Designing a nanobody against a bacterial methylated-DNA--protein-cysteine methyltransferase

Target methyltransferase: MRFADKVRRVVSRIPKGKTMTYKEVAARAGNPKAARAVGAIMRANRDPKTVPCHRVVRSDGALGGYSRGGKAVKKRLLTKEGALR

Starting nanobody: EVQLVESGGGLVQAGGSLRLSCAASGSTSNTFAMGWYRQAPGKQRVVVASIDSDGFIDYSNSVKGRFTISRDNAKNTVYLQMNSLKPEDTAVYYCWLLSTSLGMYWGQGTQVTVSS

Backbone model:
């Protein structure tokens, strides 16, 4: 199984109301040093219903980018899901 | 299954104003957010403004105080009133729509050119 497939599988299991960091996704996908590669895979994601890339955030508490309308839209999505306090 | 029709672009002198419109049609009942990106020559597309289904609005720092996004909820249409235009606002402006299923739709783009 390719790393990108493992990343998509990890992200697909993040429940509504929860988040995971790029670093945590990389580690669970089998390459804990590949957080930037996780970011690239999420930016290329064409199936956000199955692979909810908006639930992947930075470890420093920042949201990171979101290709579907930007960071403010990502914040609104996460707020509505209950993932932000 | 969503179509976006943009209008209102053109050539304007610095300090002038333009109003962009974007009418959404098709499967629009499930809209999460709409907004605008722009792309200047040789640059990446950047967010200009967004408005979500609850009326939450966000602007990029470069346009705050000069641009106003608004929405006609009944027509699923968004507008971008652009005041105090500068040459650096020259770009192709794209309307976008994000559905509640997270599908993303784009308009064809409309050219805005601000001359000095």
């Amino acid at each position: 199984m390719r790393f990108a497939d493992k990343v998509r599988r990890v992200v697909s299991r993040i429940p509504k109301g929860k988040t995971m960091t790029y670093k945590e996704v990389a580690a669970r996908a089998g390459n804990p040093k590949a957080a930037r590669a996780v970011g690239a895979i999420m930016r290329a994601n064409r199936d956000p219903k199955t692979v909810p890339c908006h639930r992947v955030v930075r470890s420093d508490g920042a949201l990171g980018g979101y290709s579907r309308g930007g960071k403010a839209v990502k914040k609104r999505l996460l707020t509505k899901e209950g993932a932000l306090r | 299954e969503v179509q976006l029709v943009e209008s209102g672009g053109g050539l304007v002198q610095a300090g002038g104003s333009l109003r962009l419109s974007c009418a959404a049609s098709g499967s629009t009942s499930n809209t999460f957010a709409m907004g605008w990106y722009r792309q200047a020559p040789g640059k990446q597309r950047v967010v200009v403004a967004s408005i979500d289904s609850d009326g939450f609005i966000d602007y990029s720092n470069s346009v705050k105080g000069r641009f106003t996004i608004s929405r006609d909820n009944a027509k699923n249409t968004v507008y971008l009133q652009m005041n105090s235009l500068k040459p650096e606002d020259t770009a192709v402006y794209y309307c976008w729509l994000l559905s509640t299923s997270l599908g993303m739709y784009w308009g064809q783009g409309t050219q805005v050119t601000v001359s000095s």

Residues are numbered sequentially along each chain, not by an antibody scheme. The site on the target combines loop residues (Pro48, Lys49, Pro52 and Tyr66 to Gly70) with helical ones (His54, Arg55, Ala72, Val73, Arg76, Leu77, Lys80 and Glu81). The nanobody's CDR1 and CDR2 face the helix around Arg76, while its framework and CDR3 meet the loops.

All structures and binding effects here are computed, and none is measured. Each candidate is made from the best design so far, called the reference, and compared with it.

1. Ser99 to Thr and Leu102 to Arg, both in CDR3, together seem to favor complex formation in the prediction. Neither residue at 99 touches the target steadily. Arg102 keeps the leucine's packing on the target's Pro48 and Leu77 and its backbone hydrogen bond to Arg68. It adds packing on His54 and a hydrogen bond to the Pro48 backbone, despite the like charge of Arg55 nearby. Arginine's long stem and polar tip plausibly suit this spot, though the mutations are not separated. Both carry forward in the new reference.

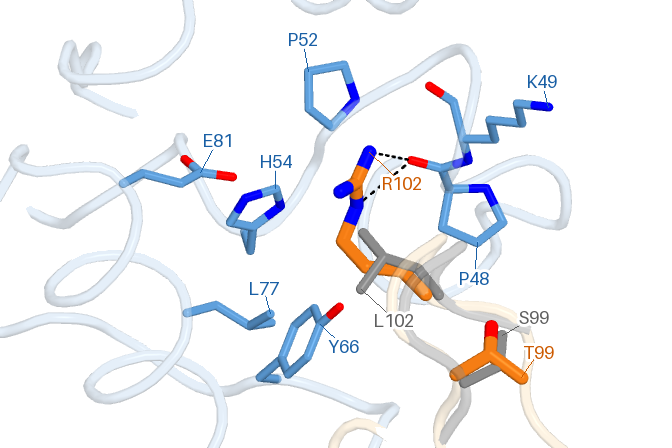
Leu102 to Arg and Ser99 to Thr near the target's Pro48, His54 and Leu77, with old side chains gray, new ones orange and target residues blue. Only one of the repeated predictions is pictured each time, with dashes for its possible hydrogen bonds; the text follows the consensus of the predictions, so the two can differ.

2. The sequence containing Phe56 to Arg, in CDR2, is predicted to bind far more loosely. Both side chains pack on the target's Arg76. An aromatic ring is a good partner for a positive group, whereas a second arginine probably brings repulsion. Phe56 stays.

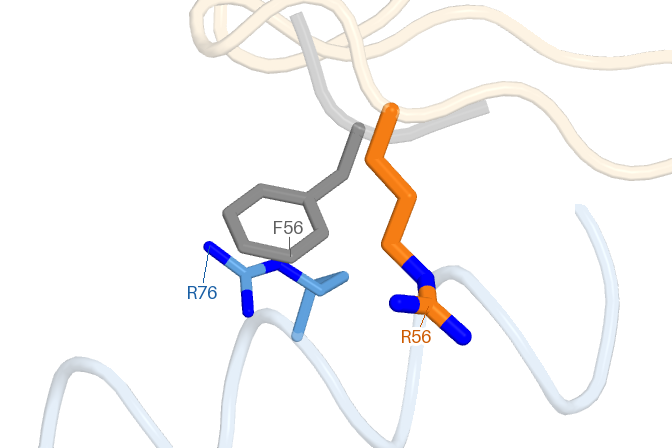
Phe56 to Arg beside the target's Arg76.

3. The Asp58 to Glu variant, also in CDR2, is expected to bind less strongly. Glutamate keeps the charge, adds one carbon and packs on the target's Ala72 as aspartate does. The contacts do not explain the loss, and Asp58 stays.

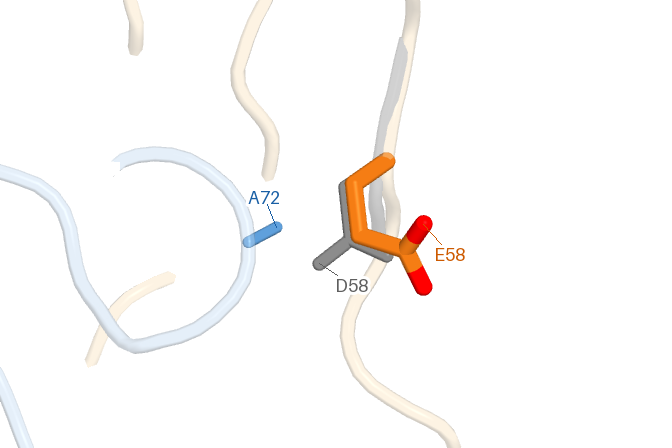
Asp58 to Glu beside the target's Ala72.

4. With Ser101 to Asp and Arg102 to Ser in CDR3, predicted affinity decreases sharply. In the reference, Ser101 rests on the target's Lys49 and Arg102 reaches Pro48, His54 and Leu77. The candidate cannot be placed reliably on the target. Serine is probably too short to replace arginine, but the aspartate may also contribute. Neither is kept.

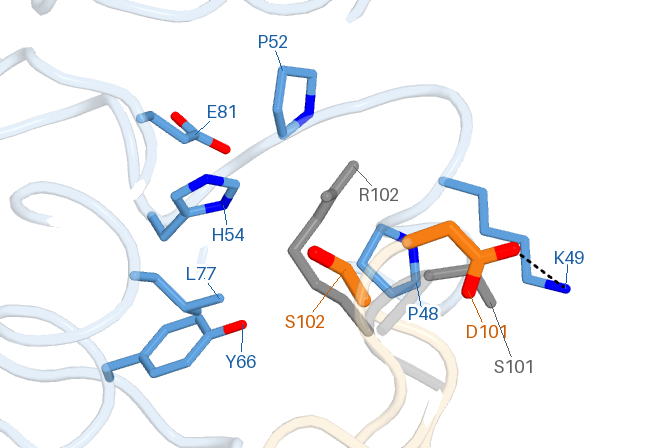
Ser101 to Asp and Arg102 to Ser near the target's Pro48, Lys49, His54 and Leu77.

5. Ser101 to Arg seems to leave modelled affinity intact. Like serine, arginine packs on the target's Lys49, now bringing two positive charges close together. The nanobody's Tyr37 also gains packing on the target's Gly69. Neither change yields a clear net effect, so the reference stands.

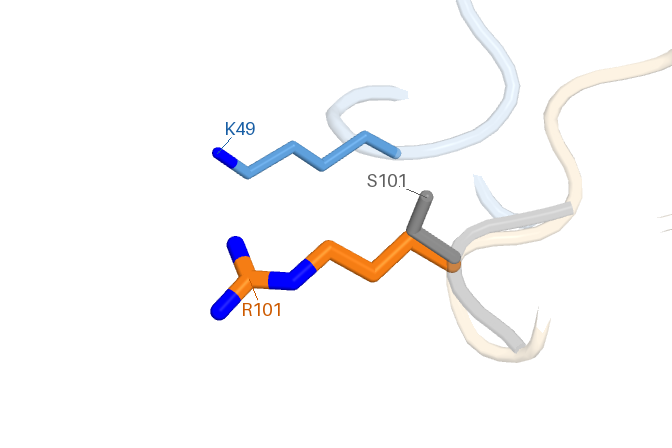
Ser101 to Arg beside the target's Lys49.

6. With Asp52 to Gln in CDR2, the computed grip on the target is far looser than before. Aspartate forms a salt bridge with the target's Arg76, which neutral glutamine cannot reproduce, and the variant has no dependable binding position. This suggests that a short acidic side chain here helps anchor the nanobody. Asp52 stays.

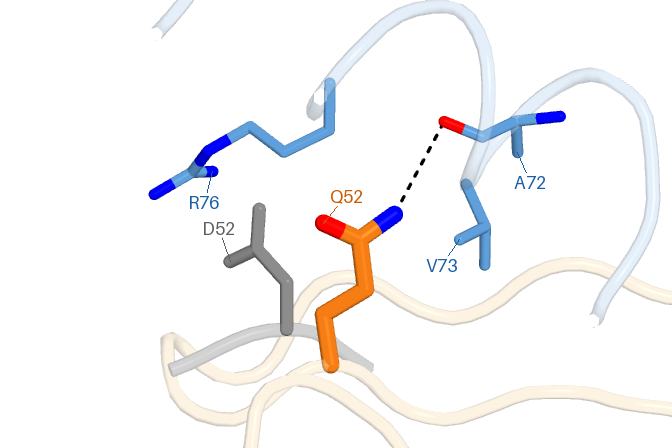
Asp52 to Gln near the target's Ala72, Val73 and Arg76.

7. Relative to the reference, Arg102 to Gly is predicted to disfavor complex formation strongly. Glycine has no side chain to pack on the target's Pro48, His54 and Leu77, and it makes the loop more flexible. Again the complex has no well-defined arrangement. This single mutation isolates the importance of position 102, and the arginine is retained.

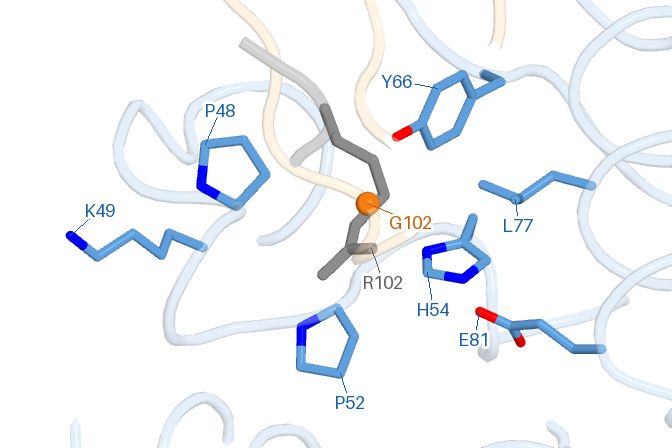
Arg102 to Gly near the target's Pro48, His54 and Leu77.

8. The sequence containing Phe56 to Ala binds more loosely in the prediction. Alanine still touches the target's Arg76, but a methyl group offers much less surface than a ring. Since alanine is neutral, repulsion cannot account for every loss here, and the ring itself appears useful. Phe56 stays.

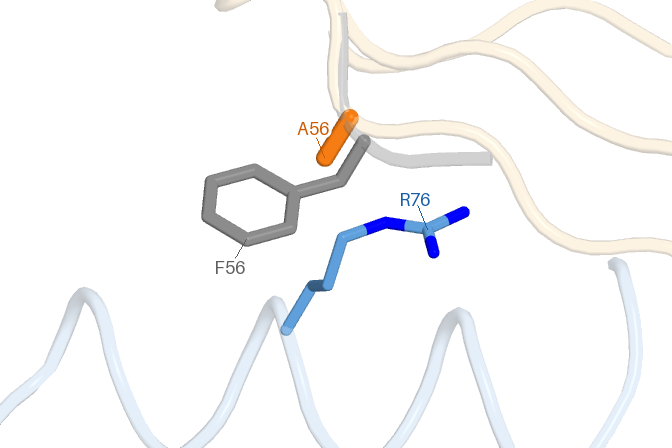
Phe56 to Ala beside the target's Arg76.

9. The Asp58 to Gly variant is expected to bind about as strongly as the reference. Aspartate packs on the target's Ala72, while glycine only grazes it. That contact apparently contributes little, and the mutation is not adopted.

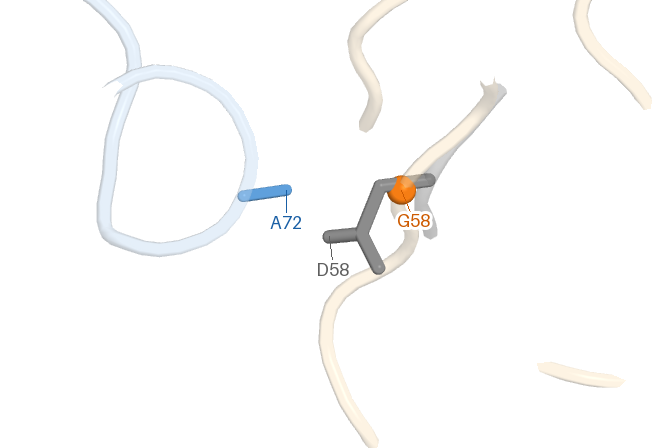
Asp58 to Gly beside the target's Ala72.

10. With Gly103 to Gln in CDR3, predicted affinity increases. Both residues make only slight contact with the target's Pro48, and the new contacts appear elsewhere. The nanobody's Arg102 gains a hydrogen bond to the target's His54, and its Tyr37 gains packing on Gly69. Replacing a flexible glycine may steady the loop and help position its neighbor. This candidate becomes the reference.

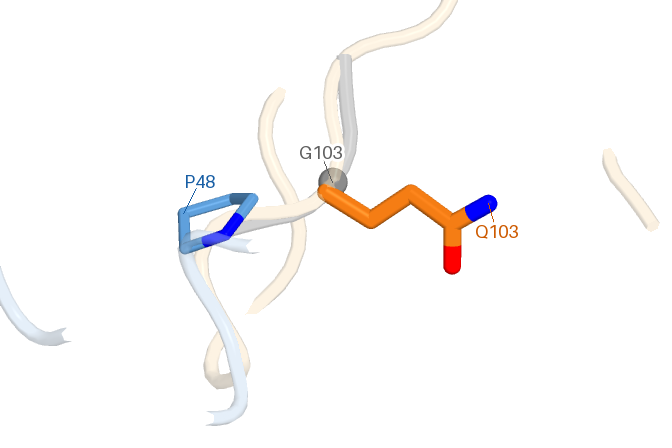
Gly103 to Gln beside the target's Pro48.

11. Asp58 to Phe seems to leave computed affinity intact. The ring packs on the target's Ala72, as aspartate does, with no additional partner. Glycine and phenylalanine are both tolerated, so the earlier loss with glutamate is not simply a matter of size. Asp58 remains.

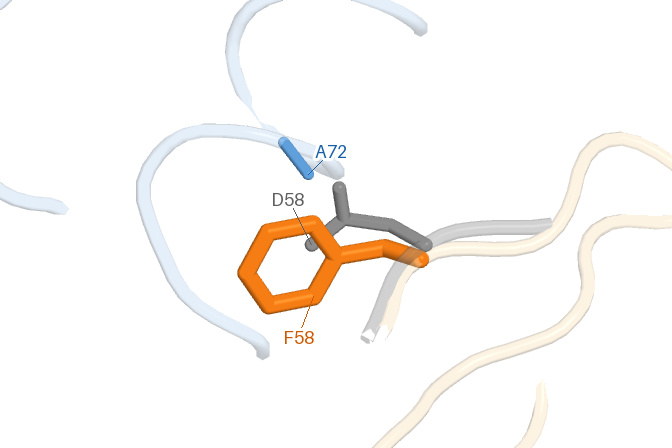
Asp58 to Phe beside the target's Ala72.

12. The Ser101 to Leu variant's predicted grip is about the same as before. Leucine takes over serine's packing on the target's Lys49, while the nanobody's Arg102 loses its hydrogen bond to His54. That bond alone is therefore unlikely to explain the benefit of Gln103. Ser101 remains.

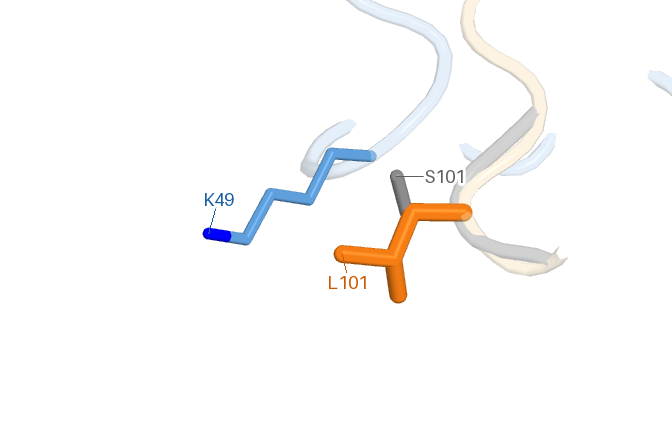
Ser101 to Leu beside the target's Lys49.

13. Relative to the reference, Phe56 to Glu seems to disfavor formation of the modelled complex. Glutamate keeps the packing on the target's Arg76 and even adds a salt bridge. However, the nanobody's Asp52 and Asp54 already pair with that arginine, so a third acid may not repay the loss of the ring. Phe56 stays.

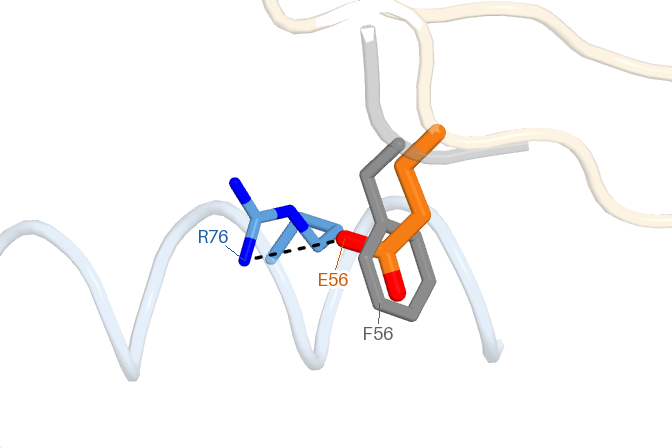
Phe56 to Glu beside the target's Arg76.

14. The sequence containing Trp96 to Phe, in CDR3, is predicted to bind with roughly unchanged tightness. Either ring packs on the target's Gly69, and the nanobody's framework residue Val47 now packs there too. Glycine leaves its backbone exposed, and the smaller ring seems sufficient to cover it. The reference keeps Trp96.

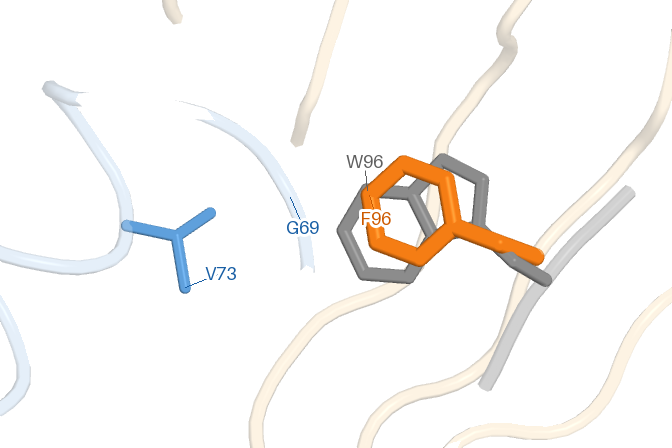
Trp96 to Phe near the target's Gly69 and Val73.

15. The variant with Leu98 to Asn and Arg102 to Tyr, both in CDR3, is expected to bind far less strongly. Position 98 trades packing on the target's Arg68 for a hydrogen bond to its backbone. Tyr102 preserves the arginine's packing, also touches Lys49 and hydrogen bonds to Glu81, but loses the bonds to His54 and the Pro48 and Lys49 backbones. The nanobody's Ser101 leaves Lys49, and its Trp96 picks up Val73. The new contacts apparently fail to replace the old, though neither mutation can be blamed individually. Both are dropped.

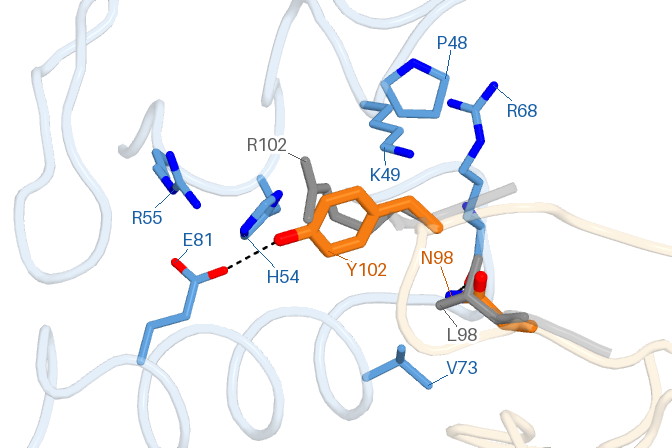
Leu98 to Asn and Arg102 to Tyr near the target's Pro48, Lys49, His54, Arg68 and Glu81.

16. With Asp54 to Asn in CDR2, predicted affinity decreases. Aspartate forms salt bridges with the target's Arg76 and Lys80, whereas asparagine makes no lasting contact. The two side chains have nearly the same shape, which points to the negative charge as the useful feature. Asp54 stays.

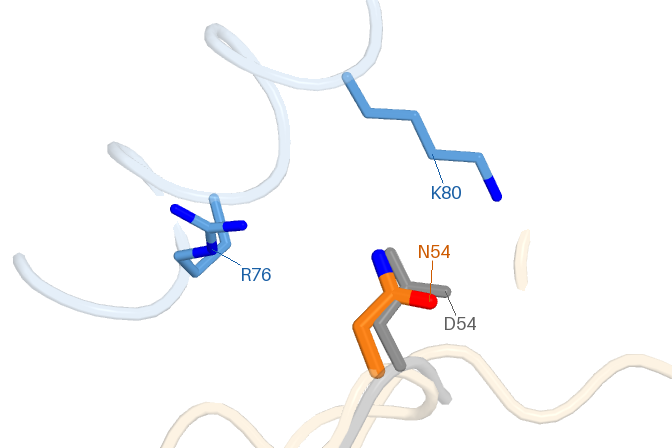
Asp54 to Asn near the target's Arg76 and Lys80.

The best design is candidate 10, carrying Ser99 to Thr, Leu102 to Arg and Gly103 to Gln. It is predicted to bind far better than the starting nanobody, with moderate confidence in the modelled interface.

Final nanobody: EVQLVESGGGLVQAGGSLRLSCAASGSTSNTFAMGWYRQAPGKQRVVVASIDSDGFIDYSNSVKGRFTISRDNAKNTVYLQMNSLKPEDTAVYYCWLLTTSRQMYWGQGTQVTVSS

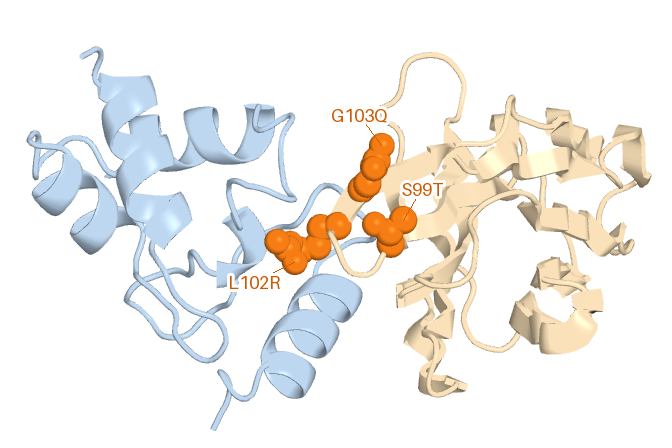
The whole final complex, with the target pale blue, the nanobody pale orange and side chains that differ from the start as orange spheres.

Against the target's Arg76 and Lys80, the predictions favor aspartates at nanobody positions 52 and 54 and phenylalanine at 56. In CDR3 they favor a long side chain at 102, with arginine packing on the target's Pro48, His54 and Leu77 and donating hydrogen bonds to the loop backbone. Glutamine is preferred to glycine at 103.

The nanobody's Phe32 packs along the target's helix, Tyr37 bonds to the backbone at Ser67, Gly69 and Gly70, and Leu98 and Met104 pack on Arg68, although none of these four is varied on its own. Position 96 accepts either aromatic ring tried, while 101 and 58 tolerate quite different side chains without gain. The predictions argue against neutralizing Asp52 or Asp54, replacing the ring at 56, stripping the side chain from 102 or placing glutamate at 58.